# Design review: an antibody Fv against a cyclic nucleotide-binding domain-containing protein

The target was a cyclic nucleotide-binding domain-containing protein from Rhodobacterales.

Target sequence: MAREQEPITVQKGQWIELTNSDVSILTFQVLEGEVEILRSAVQPAGAEKRGWLYGAGEGERAVALDEIAATGGARVWALGMSFPDAIVLVDHA

Starting Fv, numbered sequentially along each chain: VH: EVQLVESGGGLVQPGGSLRLSCVASGFTFDDYDMNWVRQAPGKGLEWLSYILYNGGMIYYADSVKGRFTISRDNAKNSMYLQMNSLRAEDTAVYYCVRDTNDVDSPYSSYRMDSWGQGTLVTVSS VL: DIVMTQSPLSLPVTPGEPASISCRSSQSRRTIRRIKVDWYLQKPGQSPQLLIYLTSNRLSGVPDRFSGSGSGTDFTLKISRVEAEDVGVYYCMQKGRPYTFGQGTRLEIK

Folding the sequences together gives this model.
């Protein structure tokens, strides 16, 4: 049970996994920049997948993954969409 | 002043090809993602394609995927749309559109804020 | 794909009177709170111009008589006092995948 959240830097044009294991809920907040958030079991492939856009100050608290997308596995990814790089806080509870 | 100038439109037969160009000025082109959007005569707007600031990521609408290719040359402040296998339904005004990224906003700043004048493509036999 | 449906499609307005344009998404309840809409105006003979982004934010230089609101599947653009320069076609656009525009609302002075 970690109560400390470590920021994840998300470089523009890069998919970075926010999760580190299969989850049923996720808490995250974008501190800086913009990201696309995608539910996907694996690293999203290429140009065919786009997520939901979140900017600074936006996020989800204890959101169930099926509220993000109806299907797509138990992992969540962020794609960087901004300069400077986005910074995302994540809580894997 | 942000300026986007499209060129390369014209009359082409079905099955033909055409290459559109967009020349940008008034901003640092290679900091910005870009889009193509079209508007058939008397009709609404349709988004077609997106290209990341460095060309590393590209999206297409299903209506044009496999037939159209977006590209950019940042050294020339230019974006292109190669259109192959043209059909009558591709007849439209094609717009070059800048995506902006205003990081001072506390919310997402992703938006299509600057549009060119458009170039007309007519696909007719 | 998400379909955006605008109402009305034609909107004649007396100058100085308010106007309201509705935009409704076909998106289901599972993603409803993440739908965001931009609003564009295409004046006669011109390219589209952005007015409102992320549902309610006015782009710099847009008069404060324009306001956007909405949540879930229902979004609204309001003009508190229509002026002659507001004539044109208004489009909503949802920012999901792919970007999809409404069919447009033609605002005219009557």
């Amino acid at each position: 049970m970690a109560r400390e959240q470590e920021p994840i830097t998300v470089q523009k044009g890069q998919w970075i996994e926010l999760t580190n294991s299969d989850v049923s809920i996720l808490t995250f907040q974008v501190l800086e920049g913009e990201v696309e958030i995608l539910r996907s079991a694996v690293q999203p492939a290429g140009a065919e997948k786009r997520g939901w856009l979140y900017g600074a100050g936006e996020g989800e608290r204890a959101v169930a993954l099926d509220e993000i997308a109806a299907t797509g596995g138990a992992r969540v990814w962020a794609l960087g969409m901004s300069f400077p790089d986005a910074i995302v806080l994540v809580d894997h509870a | 002043e942000v300026q986007l100038v499209e060129s390369g439109g014209g009359l082409v037969q079905p099955g033909g090809s055409l290459r559109l160009s967009c020349v940008a000025s008034g901003f640092t082109f290679d900091d910005y993602d870009m889009n193509w959007v079209r508007q058939a005569p008397g009709k609404g707007l349709e988004w077609l394609s997106y290209i990341l600031y460095n060309g590393g990521m590209i999206y297409y609408a299903d209506s044009v995927k496999g037939r159209f290719t977006i590209s950019r040359d940042n050294a020339k402040n230019s974006m292109y749309l190669q259109m192959n296998s043209l059909r009558a339904e591709d007849t439209a005004v094609y717009y070059c559109v800048r995506d902006t990224n205003d990081v001072d906003s506390p919310y997402s700043s992703y938006r299509m804020d600057s549009w060119g004048q458009g170039t007309l493509v007519t696909v007719s036999s | 794909d998400i379909v955006m449906t605008q109402s009305p499609l034609s909107l004649p307005v007396t100058p100085g009177e308010p106007a309201s344009i509705s935009c409704r998404s076909s998106q289901s309840r599972r993603t409803i709170r993440r739908i965001k809409v931009d609003w564009y105006l295409q004046k006669p003979g011109q390219s589209p111009q952005l007015l409102i982004y992320l549902t309610s934010n006015r782009l710099s230089g847009v008069p404060d008589r324009f306001s956007g609101s909405g949540s879930g599947t229902d979004f609204t653009l309001k003009i508190s006092r229509v002026e002659a320069e507001d004539v044109g076609v208004y489009y909503c656009m949802q920012k999901g995948r792919p970007y999809t525009f409404g069919q447009g609302t033609r605002l005219e002075i009557k």

All structures and outcomes here were computed, and none was measured by experiment.

Candidate 1. Heavy-chain P106L with light-chain K36H and R97N was predicted to underperform the starting baseline. Light-chain K36 had formed a salt bridge with target E58, and R97 had rested against target R50, while heavy-chain P106 only grazed target A56. Histidine, being mostly uncharged, might have lost the salt bridge, but no reliable pose emerged to confirm this.

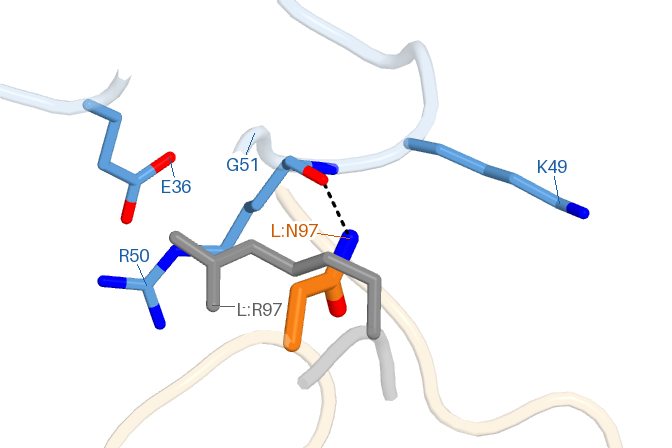
Light-chain R97N near target E36, K49, R50 and G51, with the old side chain gray, the new one orange and target residues blue. Throughout, dashed lines are the polar contacts of just the one model drawn; the description keeps to bonds found in a majority of the models.

Candidate 2. When light-chain K36R was applied alone, predicted binding weakened. Arginine kept the charge that had paired with target E58, so its longer, broader shape may have been the difficulty. The pose was too uncertain to tell.

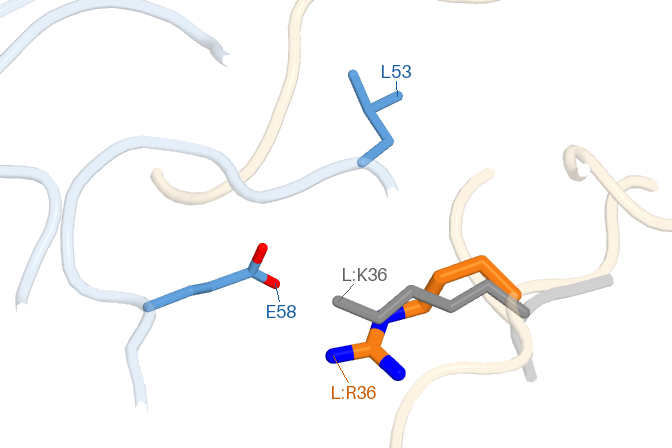
Light-chain K36R laid onto the baseline pose, near target L53 and E58.

Candidate 3. Heavy-chain Y53H with I58L gave what was probably a worse binder, by prediction. Heavy-chain Y53 had lain against target K12 and F83, whereas I58 only brushed target A47. Histidine offered a smaller, more polar ring, but with paired changes and no dependable pose, the cause stayed open.

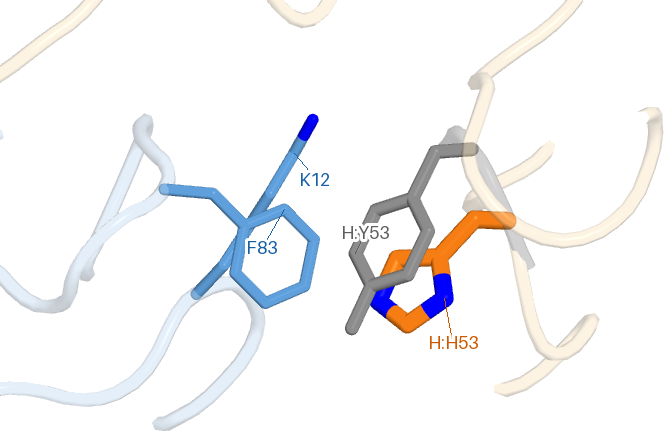
Heavy-chain Y53H beside target K12 and F83.

Candidate 4. With heavy-chain L52M and light-chain I32Y, the binder ranked above the baseline in predicted binding. Heavy-chain L52 had contacted target K12, and the more flexible methionine settled against target G13. Light-chain position 32 made no lasting contact either way, but nearby R30 gained packing against target E67 and R33 a salt bridge with target E60. Heavy-chain Y59 lost its hydrogen bond to the backbone of target K49. Neither change could be credited alone, and both entered the baseline.

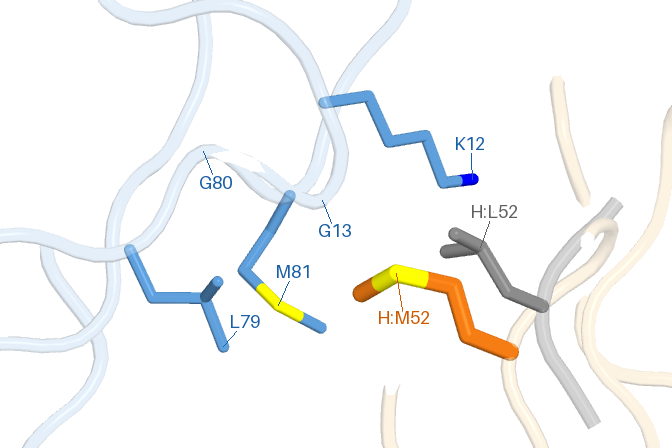
Heavy-chain L52M among target K12, G13, L79, G80 and M81.

Candidate 5. Heavy-chain Y53A with light-chain R34K underperformed the baseline in the modelling. Alanine removed the ring that met target K12 and F83. Light-chain R34 had lain against target W52, hydrogen-bonded to target Y54 and formed a salt bridge with target E60. Lysine kept the charge but lacked arginine's flat, hydrogen-bonding head. Either loss could have mattered, and the variant could not be placed reliably.

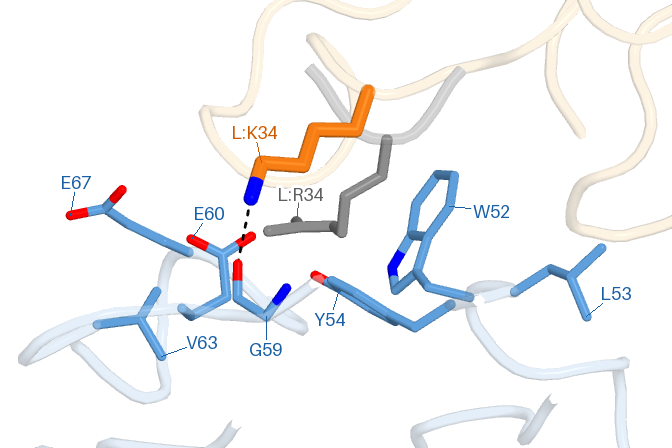
Light-chain R34K near target W52, Y54 and E60.

Candidate 6. When heavy-chain D102E and light-chain G96N were applied, binding was expected to strengthen. Light-chain G96 had hardly reached target R50, whereas asparagine lay against target W52 and hydrogen-bonded to the backbone of target L53, as an amide readily can. Heavy-chain position 102 lost its faint contact with target F83. The pose shifted, bringing heavy-chain M57 to target A47, light-chain D1 to target R50 and light-chain R97 to target E36. Light-chain R34 lost its W52 contact and Y54 hydrogen bond, and heavy-chain Y59 a hydrogen bond to target E36. Both changes were carried forward.

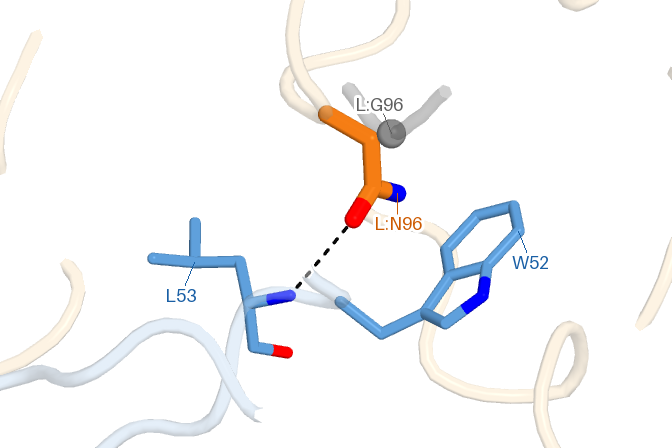
Light-chain G96N beside target W52 and L53.

Candidate 7. Light-chain Y32V, K36R and N96G together made a probably weaker binder, as modelled. Light-chain R36 kept the salt bridge with target E58, and position 32 still had no stable partner. Glycine at light-chain 96 gave up target W52 and L53, and in the shifted pose light-chain I2 also left W52 and R97 left target E36. This suggested that the asparagine was useful, although K36R had already done worse alone.

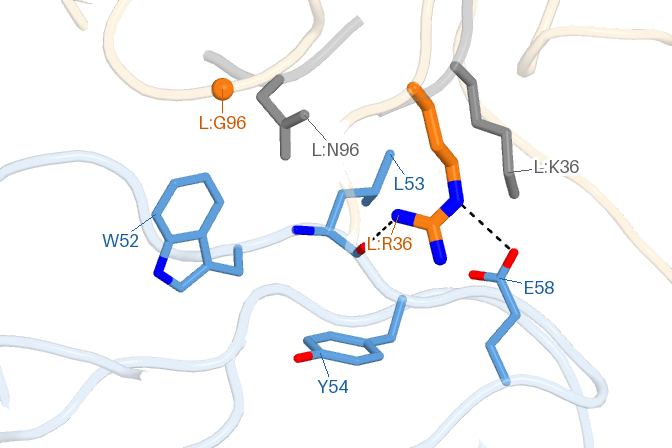
Light-chain K36R and N96G with target W52, L53, Y54 and E58.

Candidate 8. With heavy-chain Y53D and light-chain T31P and R34E, predicted binding fell far below the baseline. Light-chain T31 had rested on target W52, and R34 had engaged target Y54, the G59 backbone and E60. Heavy-chain Y53 only skimmed target K12 in this baseline. Glutamate facing E60 would be repelled, and proline could have distorted the loop, but no trustworthy pose was available to test either idea.

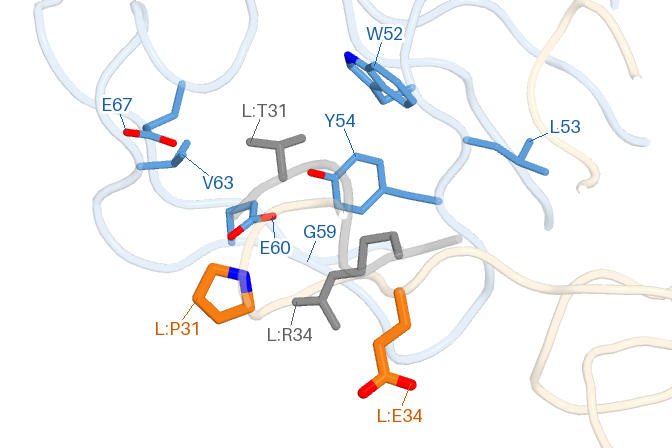
Light-chain T31P and R34E laid onto the baseline pose, near target W52, Y54, G59 and E60.

Candidate 9. Heavy-chain M52S was computed to underperform the baseline. Methionine had covered target K12 and G13, while serine scarcely reached K12. This isolated change suggested that the position needed a longer, nonpolar side chain.

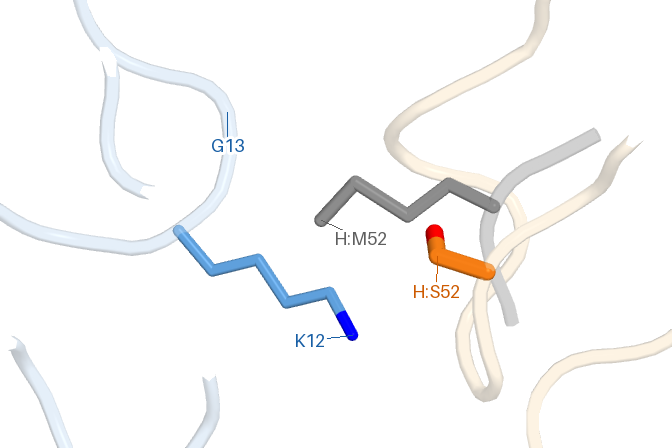
Heavy-chain M52S beside target K12 and G13.

Candidate 10. When heavy-chain M57I and Y107S and light-chain K95R were applied, modelled binding strengthened. Heavy-chain M57 had touched target G13, A47 and L79, of which the shorter isoleucine kept only L79. Heavy-chain position 107 lost target A56, and light-chain position 95 remained marginal to target L53. These contacts did not explain the gain, which may have come from a shift in pose. Heavy-chain M52 reached target M81 and Y59 packed and hydrogen-bonded against target E36, although light-chain R97 lost hydrogen bonds to the backbone of target A47 and K49. All three changes joined the baseline.

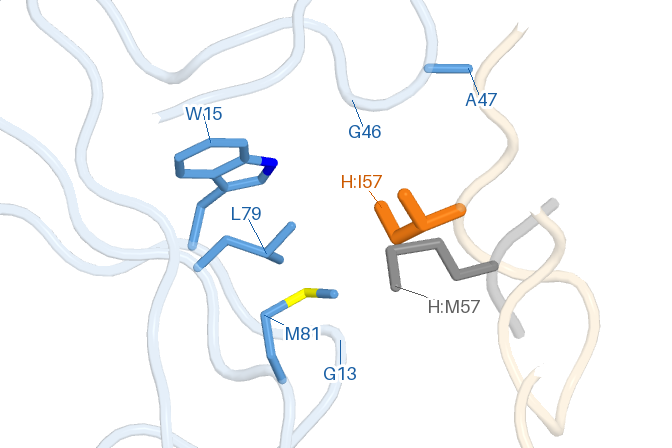
Heavy-chain M57I near target G13, A47, L79 and M81.

Candidate 11. Heavy-chain Y53D alone probably gave a worse binder, according to the prediction. Aspartate formed a salt bridge with target K12 but abandoned target F83, and heavy-chain Y59 lost target E36 and R50. New contacts from heavy-chain V103 to target P84 and from light-chain R97 to the target K49 backbone did not compensate. A large ring spanning K12 and F83 seemed more valuable than another charge pair, consistent with the histidine and alanine candidates.

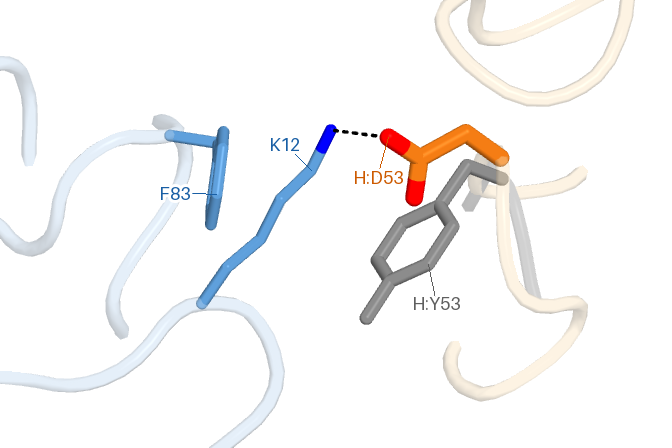
Heavy-chain Y53D beside target K12 and F83.

Candidate 12. With light-chain Y99L, the binder was predicted to rank above the baseline. Tyrosine had only grazed target R50, and leucine had no consistent contact, so the benefit appeared indirect. Light-chain R97 gained hydrogen bonds to the backbone of target E48 and G51, while heavy-chain Y59 lost contact with target R50. Removing the ring may have let the light-chain loop sit better. The change was kept.

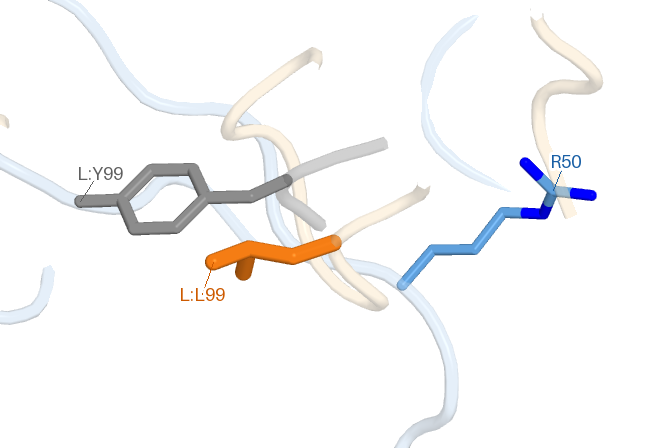
Light-chain Y99L near target R50.

Candidate 13. Heavy-chain D33Y with V103M underperformed the baseline by a large predicted margin. Heavy-chain D33 had formed a salt bridge with target K12, and V103 had nestled against target F83. The changes removed a charge and added bulk at both sites, and no credible pose resulted.

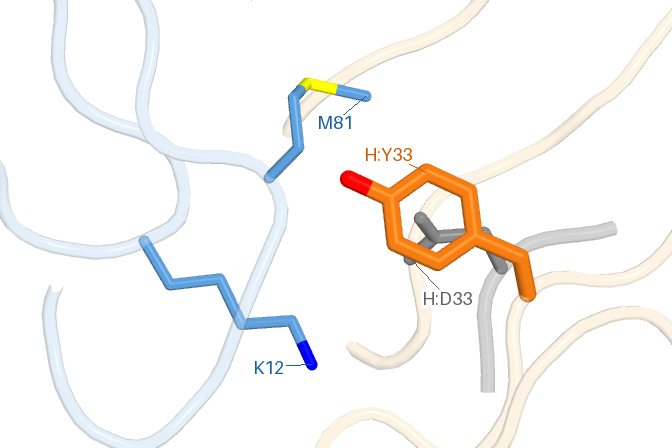
Heavy-chain D33Y near target K12 and M81.

Candidate 14. When heavy-chain D33Y was combined with light-chain R30S, predicted binding weakened sharply. Serine was probably too short to replace light-chain R30 against target E67, though the pose was again unresolved. The large drop in both D33Y candidates pointed to the salt bridge with target K12, but that change was never tested alone.

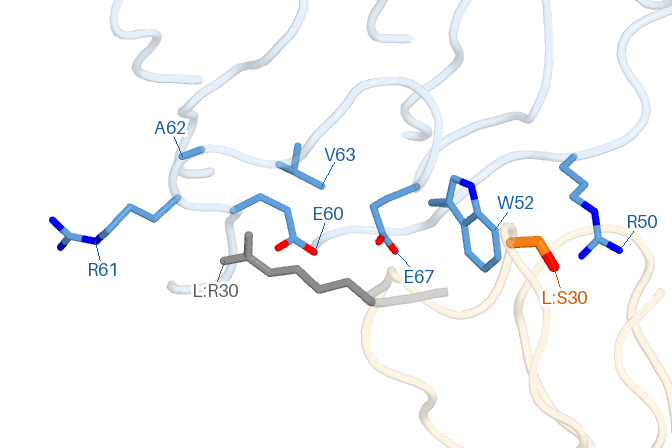
Light-chain R30S laid onto the baseline pose, near target W52, E60 and E67.

Candidate 15. Light-chain N96R with R97N was modelled as a probably poorer binder, and it adopted a different pose. Light-chain N96 had held target W52 and L53, and R97 had formed a salt bridge with target E36 alongside its bonds to the E48 and G51 backbone. The new R96 instead engaged target Y54, V63 and E67 and paired with E60, while N97 met target G59 and E60. These new contacts apparently did not make up for those lost.

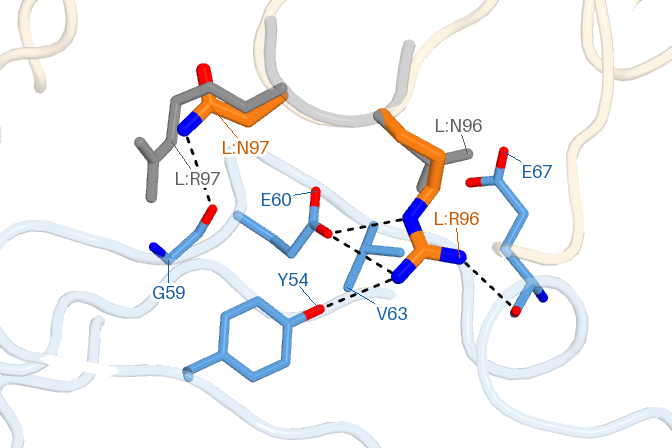
Light-chain N96R and R97N near target Y54, G59, E60, V63 and E67, with the baseline binder laid onto the new pose.

Candidate 12 was the best overall, carrying heavy-chain L52M, M57I, D102E and Y107S and light-chain I32Y, K95R, G96N and Y99L. It was predicted to bind far better than the start, with moderate confidence in its interface.

Final sequence: VH: EVQLVESGGGLVQPGGSLRLSCVASGFTFDDYDMNWVRQAPGKGLEWLSYIMYNGGIIYYADSVKGRFTISRDNAKNSMYLQMNSLRAEDTAVYYCVRDTNEVDSPSSSYRMDSWGQGTLVTVSS VL: DIVMTQSPLSLPVTPGEPASISCRSSQSRRTYRRIKVDWYLQKPGQSPQLLIYLTSNRLSGVPDRFSGSGSGTDFTLKISRVEAEDVGVYYCMQRNRPLTFGQGTRLEIK

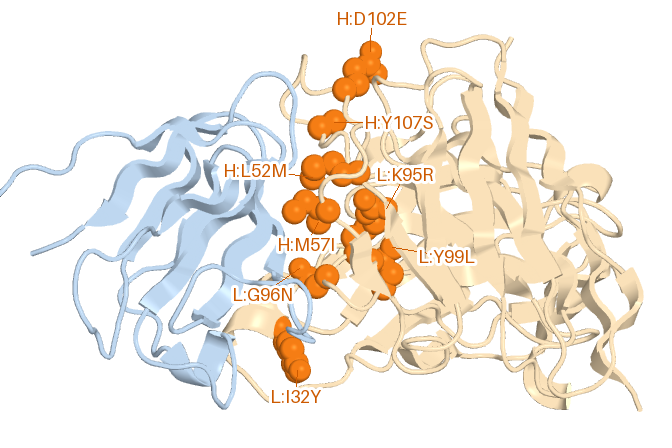
The final complex, with the target pale blue, the binder pale orange and side chains that differ from the start as orange spheres.

On the heavy chain, the predictions favored an acidic D33 facing target K12, a long nonpolar M52 over target K12 and G13, and an aromatic Y53 spanning target K12 and F83. Supporting contacts came from hydrophobic I57 and V103 against target L79 and F83, and from the hydroxyls of Y59 and S109 at target E36 and E34.

On the light chain, they favored positive side chains facing the target's glutamates: R30 at E67, R34 at E60, K36 at E58 and R97 at E36. Light-chain N96 supplied an amide for the target L53 backbone and joined I2 and T31 against target W52, while leucine was preferred to tyrosine at light-chain 99.

Tested singly, heavy-chain M52S, heavy-chain Y53D and light-chain K36R were disfavored, so neither adding a salt bridge nor conserving a charge was enough. Replacing heavy-chain D33 or light-chain R34, N96 or R97 also looked best avoided, though that evidence came only from combined changes.